# Substitutions in a minibinder against a Photobacterium phasin domain-containing protein

Target sequence: MKDKLVGIYTTYQLRGTLIQGCNRLENSISTDVRTAFDDYAIVAKDYILEGKRLLNEELSAVDVVEWETLLAKAGNHYKQKFNQLTLTELKQECQQLAREMTTINKQVIALKSQ

Starting binder sequence: MDEIKKLFKSILRLLLMIFRFLIDDEEDKKKLVKDLKEVEKAVDNGDFSVKALVKFLMKLMKISLKNNDDDDDD

Modelled complex:
Amino acid sequence: MKDKLVGIYTTYQLRGTLIQGCNRLENSISTDVRTAFDDYAIVAKDYILEGKRLLNEELSAVDVVEWETLLAKAGNHYKQKFNQLTLTELKQECQQLAREMTTINKQVIALKSQ
Amino acid sequence: MDEIKKLFKSILRLLLMIFRFLIDDEEDKKKLVKDLKEVEKAVDNGDFSVKALVKFLMKLMKISLKNNDDDDDD
Repeated sequence: MKDKLVGIYTTYQLRGTLIQGCNRLENSISTDVRTAFDDYAIVAKDYILEGKRLLNEELSAVDVVEWETLLAKAGNHYKQKFNQLTLTELKQECQQLAREMTTINKQVIALKSQ
Repeated sequence: MDEIKKLFKSILRLLLMIFRFLIDDEEDKKKLVKDLKEVEKAVDNGDFSVKALVKFLMKLMKISLKNNDDDDDD
């Protein structure tokens, strides 16, 4: 359970990067990505908060700083890679991203219903 | 229990989608796929910890960045 909650928190930490990677697309696709992650932040809120607590409990302060630094650097690299895609390639990737997050959101809702 | 495992497997698939873009080397990509399967198995067996998961993800982020500075130098 605890390790899986940290995975849920990690997905939340990456949301800004994943949304920003799709920002040069027009309206419908960039909005779908943003909406999927906004929904995730709402439906998974309690799991995200517990995952954050567990990560900060299990790691030393030094390791937390390294974690945050690596996330920021990887996030910038991801945005650079996405900026290099053609609009057609970017549309494909961002549509897939929105579909994966929609699946995750449905699974979070199903988990909460137990 | 099955619901949390399904959710985590979907999260691992999302992470695979992300890191296949970040990692340029084809051997590192193959290792990514193999390592993710081993993580999933370890999580299912209860053999995996928060520290182990974080160390794994930090390793992947370091691999994704190892050629970033080199690419800038080209």

However plausible they appear, all structures and binding effects described here are computed, not measured.

## L to Q at position 15, M to H at 17, L to Y at 22

These three substitutions yield a binder predicted to grip the target less firmly than the starting design, which remains the baseline. Q15 hydrogen-bonds to target T10 and T11, H17 to target E93 and Q96, and Y22 trades target H77 for K81 and F82. Binder R13 loses its salt bridge to target E100. The new hydrogen bonds may not repay the replacement of two nonpolar side chains.

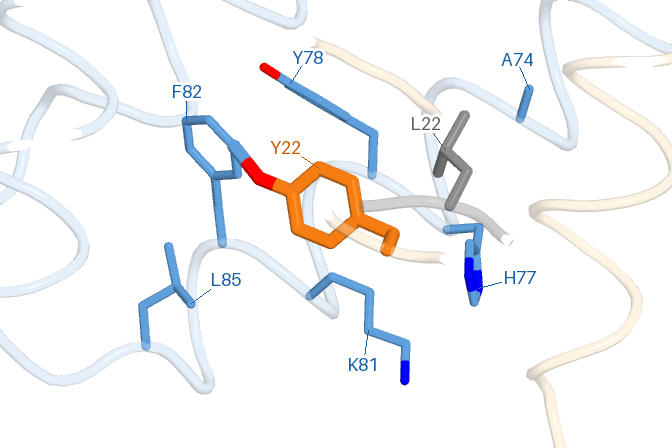
L to Y at position 22 near target H77, Y78, K81 and F82, with the old side chain gray, the new one orange and target residues blue. Dashes in these pictures mark polar contacts in a single prediction; only those that persist from model to model count as bonds in the text.

## K to R at position 51

When K to R at position 51 is introduced, predicted binding is essentially unchanged, and the baseline stands. The lysine rests against target E58, whereas the arginine forms a salt bridge with target D63. Either cation seems to suit this acidic patch.

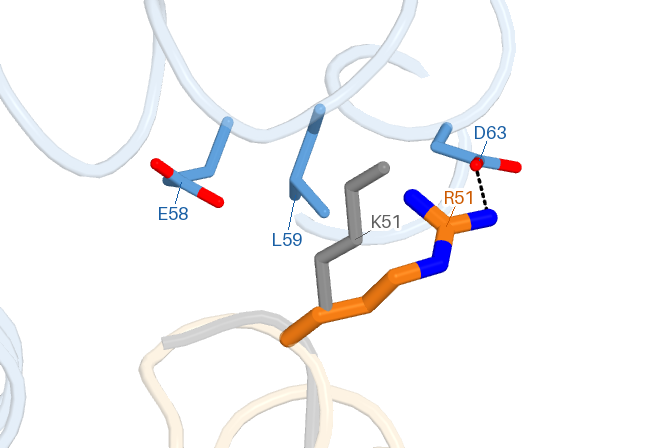
K to R at position 51, with target E58, L59 and D63.

## L to Y at position 14, I to E at 18

Modelling suggests that the binder loses affinity with this pair, which is discarded. Y14 extends the leucine's contacts to target T11, F37, L97 and M101. E18 loses target Y78 and places a carboxylate beside target L18, a plausible but unisolated cost.

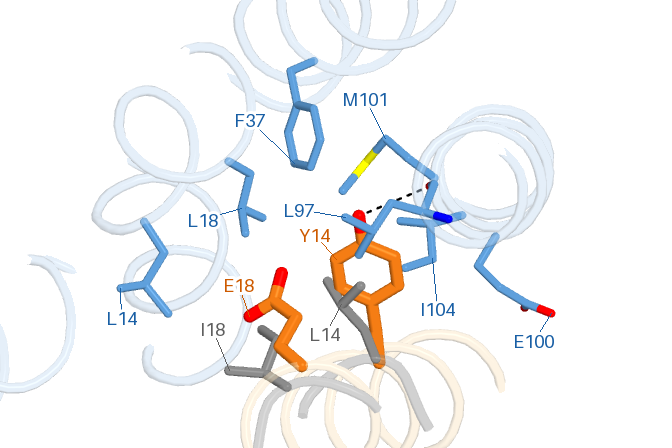
L to Y at position 14 and I to E at 18, with target L18, F37, L97 and M101.

## K to N at position 6

With K to N at position 6, affinity will probably stay put, so the lysine is retained. Both side chains only graze target Q107, suggesting that this position contributes little.

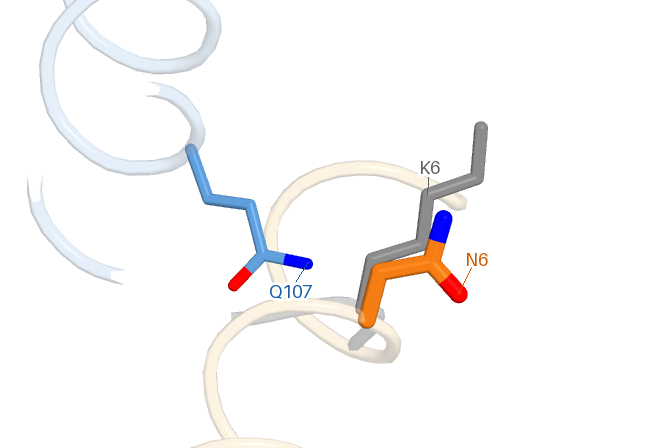
K to N at position 6, with target Q107.

## L to K at position 14

The model suggests that L to K at position 14 leaves affinity lower than before, and it is dropped. K14 gives up target I104 and forms a salt bridge with target E100, while binder R13 loses its own. An ion pair thus appears merely to change hands, at the expense of nonpolar packing.

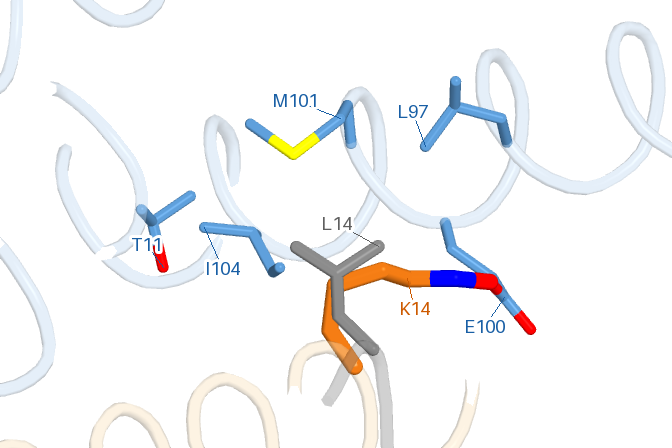
L to K at position 14, with target E100 and I104.

## F to A at position 21, F to L at 48, L to F at 53

These substitutions yield a binder predicted to grip more firmly, and it becomes the baseline. A21 keeps target F82 but relinquishes L85 and E93. L48 settles against target D3, and F53 covers target G7 as well as V6. Glycine leaves room on a helix for a flat ring, which may help, although no substitution can be credited separately.

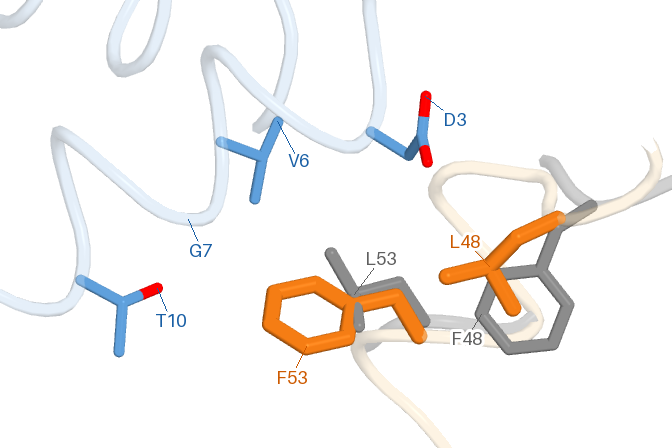
L to F at position 53 and F to L at 48, with target D3, V6 and G7.

## M to Q at position 61

When M to Q at position 61 is introduced, predicted binding is greatly weakened, so methionine stays. M61 lies against target W67, L70, L71 and A74, whereas glutamine loses W67 and L71. The two are similar in length, so the likely problem is a polar amide in a hydrophobic site.

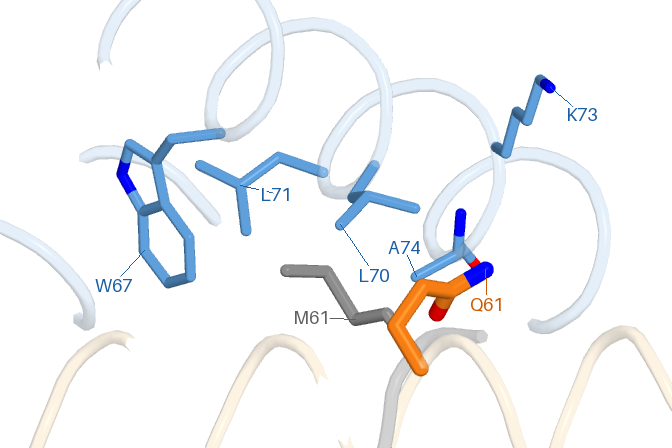
M to Q at position 61, with target W67, L70, L71 and A74.

## L to V at position 7

Modelling suggests that L to V at position 7 gains the binder affinity, and it enters the baseline. Valine keeps target I8, Q107 and V108 and gives up I104. A compact nonpolar side chain may fit more comfortably, though the contacts alone do not explain the gain.

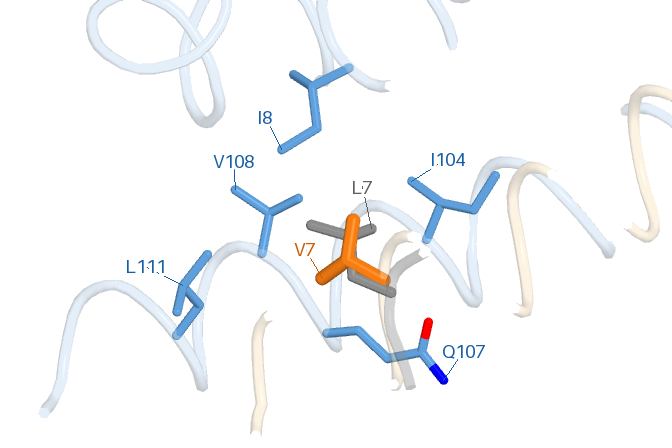
L to V at position 7, with target I8, I104, Q107 and V108.

## D to A at position 24, L to V at 57

With this pair, affinity will probably hold steady, and the baseline is unchanged. A24 forfeits the loop's salt bridge to target K81, while V57 still meets target W67. The bridge seems dispensable, unless new contacts, such as binder L22 against target K81, compensate.

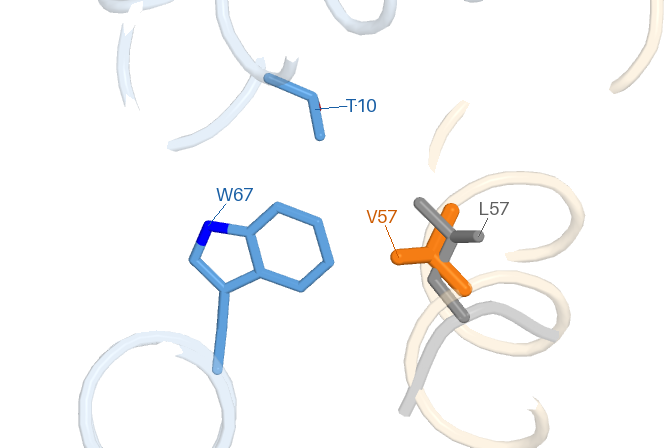
L to V at position 57, with target T10 and W67.

## I to A at position 4, V to L at 7

The model suggests that these substitutions leave affinity lower, and neither is kept. A4 retains target K4 but no longer reaches M1 or L111. L7 regains target I104 yet undoes the preceding improvement, so the alanine need not account for the whole loss.

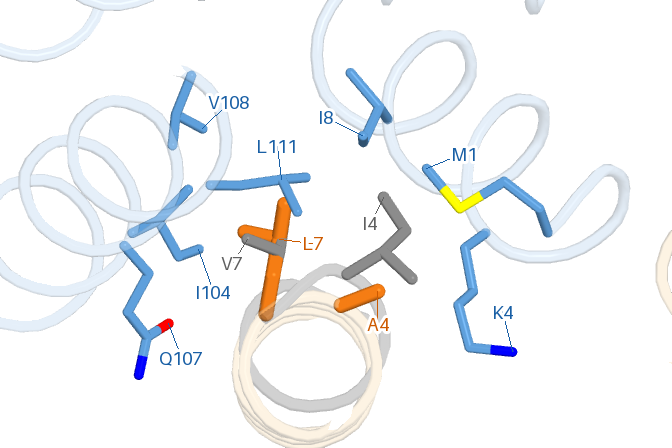
V to L at position 7 and I to A at 4, with target M1, K4, I104 and L111.

## K to A at position 5, I to F at 18, L to P at 57

This combination yields a binder predicted to grip far less firmly, and it is set aside. A5 draws back from target K4, and F18 trades target L18 for L14, A74 and G75. P57 still touches target W67, but binder S64 loses its backbone hydrogen bond with target H77. Proline may distort the binder's third helix, though its effect is not isolated.

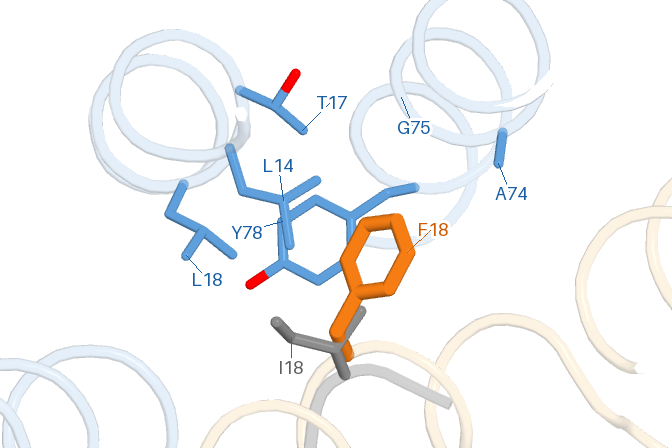
I to F at position 18, with target L14, L18, A74, G75 and Y78.

## I to D at position 4

When I to D at position 4 is introduced, predicted binding is weakened, so isoleucine stays. Aspartate keeps the same neighbours and adds a salt bridge to target K4. That bridge probably cannot offset placing a charge against nonpolar target M1 and L111.

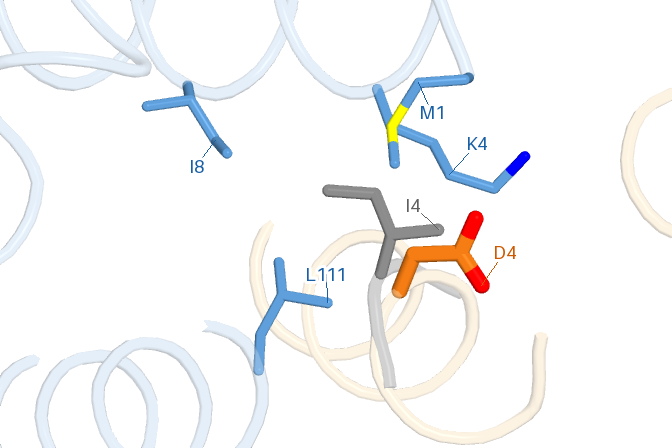
I to D at position 4, with target M1, K4 and L111.

## L to Y at position 14

Modelling suggests that L to Y at position 14, now alone, costs the binder much of its affinity, and leucine is retained. Leucine touches only target I104; tyrosine adds target T11, L18, F37, L97, E100 and M101, and hydrogen-bonds to the L97 backbone. Binder A21 loses target F82. The ring may crowd the site, so more contact need not mean a better fit.

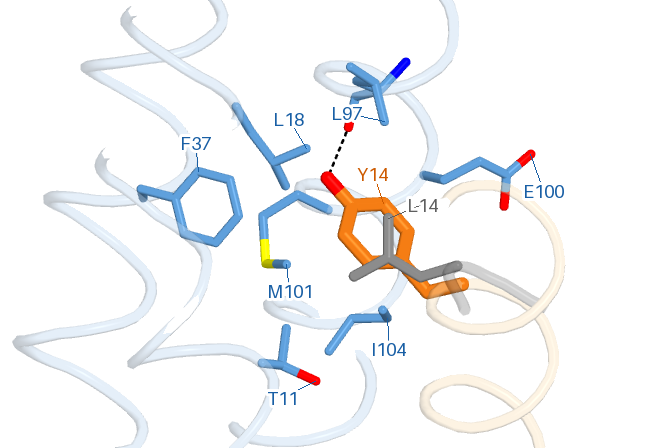
L to Y at position 14, with target T11, L18, F37, L97, M101 and I104.

## F to S at position 8, F to Y at 53, L to F at 65

With these substitutions, affinity will probably decrease, and the baseline holds. S8 loses target G7, Y53 preserves the contacts with target V6 and G7, and F65 exchanges target H77 for L70 and A74. Removing the ring at position 8 is one possible cause.

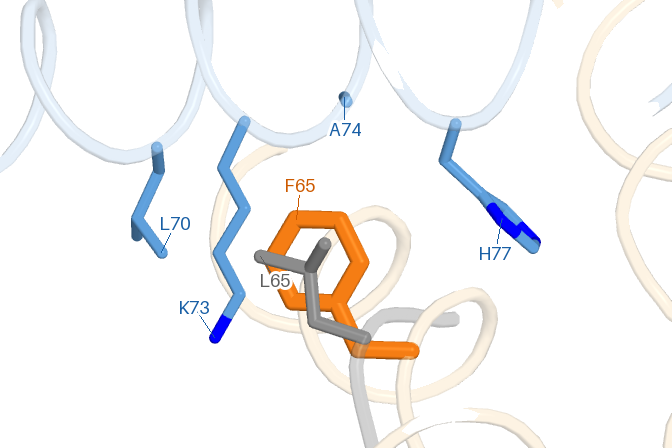
L to F at position 65, with target L70, K73, A74 and H77.

## F to L at position 8, I to T at 18

The model suggests that this pair leaves affinity far lower, and it is discarded. L8 shifts from target G7 to D3. T18 keeps target L18 and Y78 but brings a hydroxyl into hydrophobic surroundings. Either change could impair nonpolar packing.

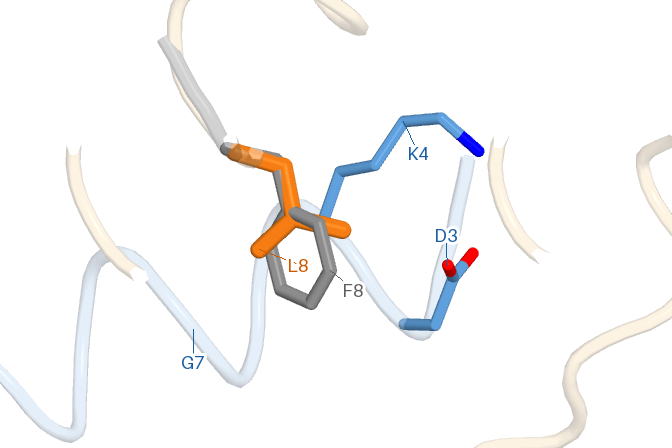
F to L at position 8, with target D3, K4 and G7.

## A to G at position 21, L to N at 22

These substitutions yield a binder predicted to grip less firmly, and neither is adopted. G21 loses target F82, while N22 stays against target H77 and Y78 and hydrogen-bonds to the backbone of A74 and Y78. Both residues favor helices less than their predecessors, which may outweigh the added bonds.

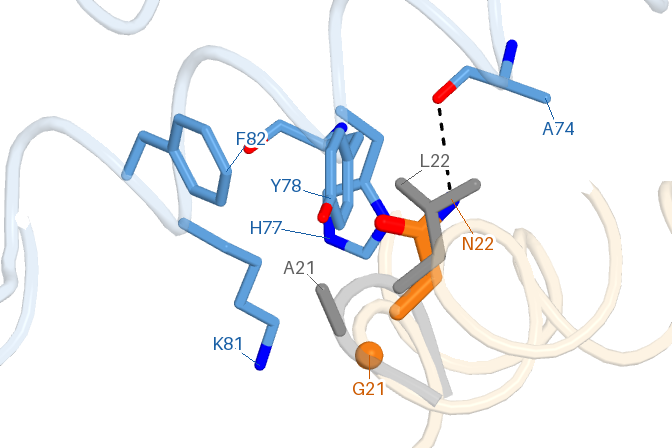
L to N at position 22 and A to G at 21, with target A74, H77, Y78 and F82.

## V to P at position 43

When V to P at position 43 is introduced, predicted binding is weakened, and the baseline stands. Valine only brushes target D3 and K4, and proline makes no lasting contact. Binder F8 and L14 also lose target G7 and I104, respectively, perhaps because proline disturbs the binder's second helix.

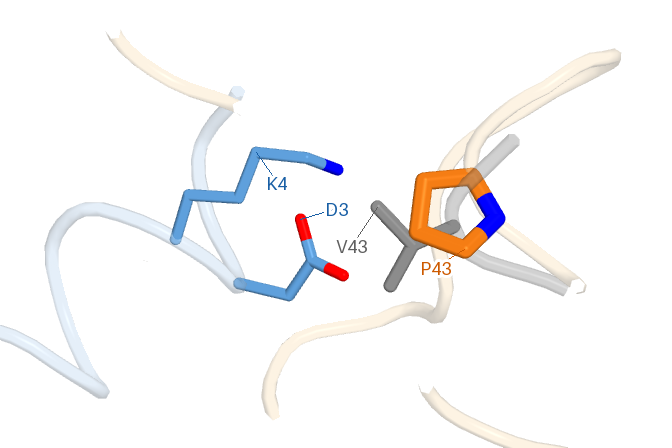
V to P at position 43, with target D3 and K4.

## K to M at position 5, V to T at 43

Modelling suggests that the binder gains affinity with this pair, which joins the baseline. M5 still lies against target K4 but removes a positive charge beside it. T43, similar in shape to valine, hydrogen-bonds to target D3 and K4. Both changes plausibly suit this charged patch, but their contributions cannot be separated.

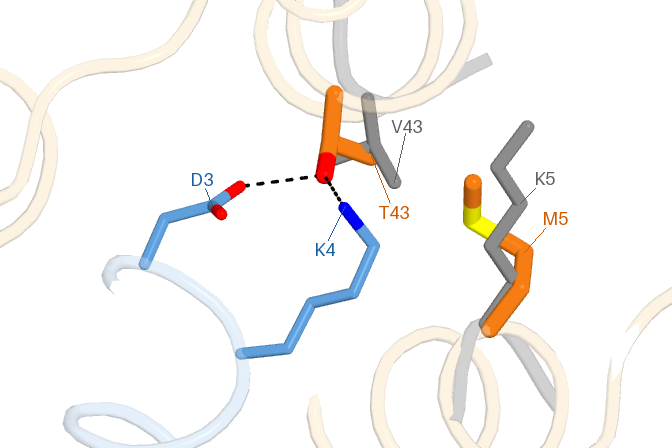
V to T at position 43 and K to M at 5, with target D3 and K4.

## I to Y at position 4, V to S at 7, L to K at 48

With these substitutions, affinity will probably fall sharply, and they are dropped. Y4 loses target L5, S7 loses target I8 and V108, and K48 scarcely reaches target D3. Binder T43 also loses its hydrogen bond to target K4. Diminished nonpolar packing is a likely cause.

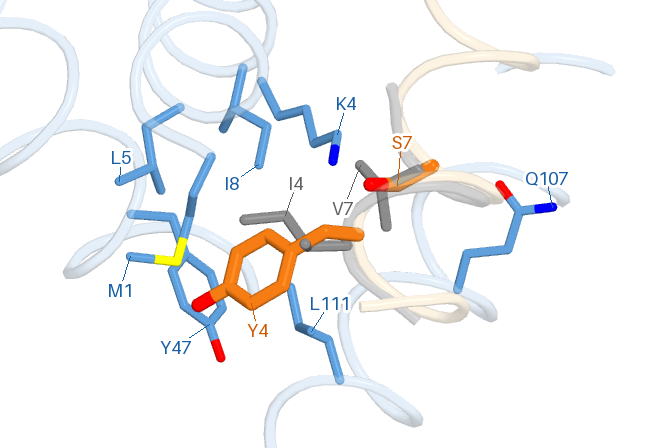
I to Y at position 4 and V to S at 7, with target L5, I8, Q107 and L111.

## The resulting binder and what the target favors

The best design carries M5, V7, A21, T43, L48 and F53. It is predicted to bind far better than the starting design, with a confidently modelled interface.

Final sequence: MDEIMKVFKSILRLLLMIFRALIDDEEDKKKLVKDLKEVEKATDNGDLSVKAFVKFLMKLMKISLKNNDDDDDD

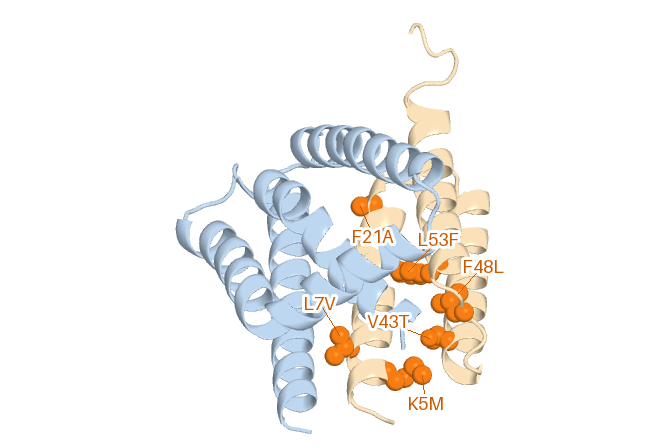
The final complex, with the target pale blue, the binder pale orange and side chains that differ from the start as orange spheres.

The predictions favor well-fitted nonpolar side chains on the binder's first and third helices. The clearest preferences are methionine at 61 against target W67 and L71, compact valine at 7 against target I8 and V108, isoleucine at 4 against target M1 and L111, and leucine over tyrosine or lysine at 14. Combined substitutions more tentatively support phenylalanine at 8 and 53 over target G7, and isoleucine at 18 and leucine at 22 against target Y78.

Polar residues appear best placed beside charged target residues: binder T43 hydrogen-bonds to target D3 and K4, while binder R13, K55 and K62 pair with target E100, D63 and E66, respectively. Positions 6 and 51 tolerate the changes tried. The predictions disfavor proline within helices, aromatic bulk at 14, and polar or charged groups in hydrophobic sites, even when these add a hydrogen bond or salt bridge.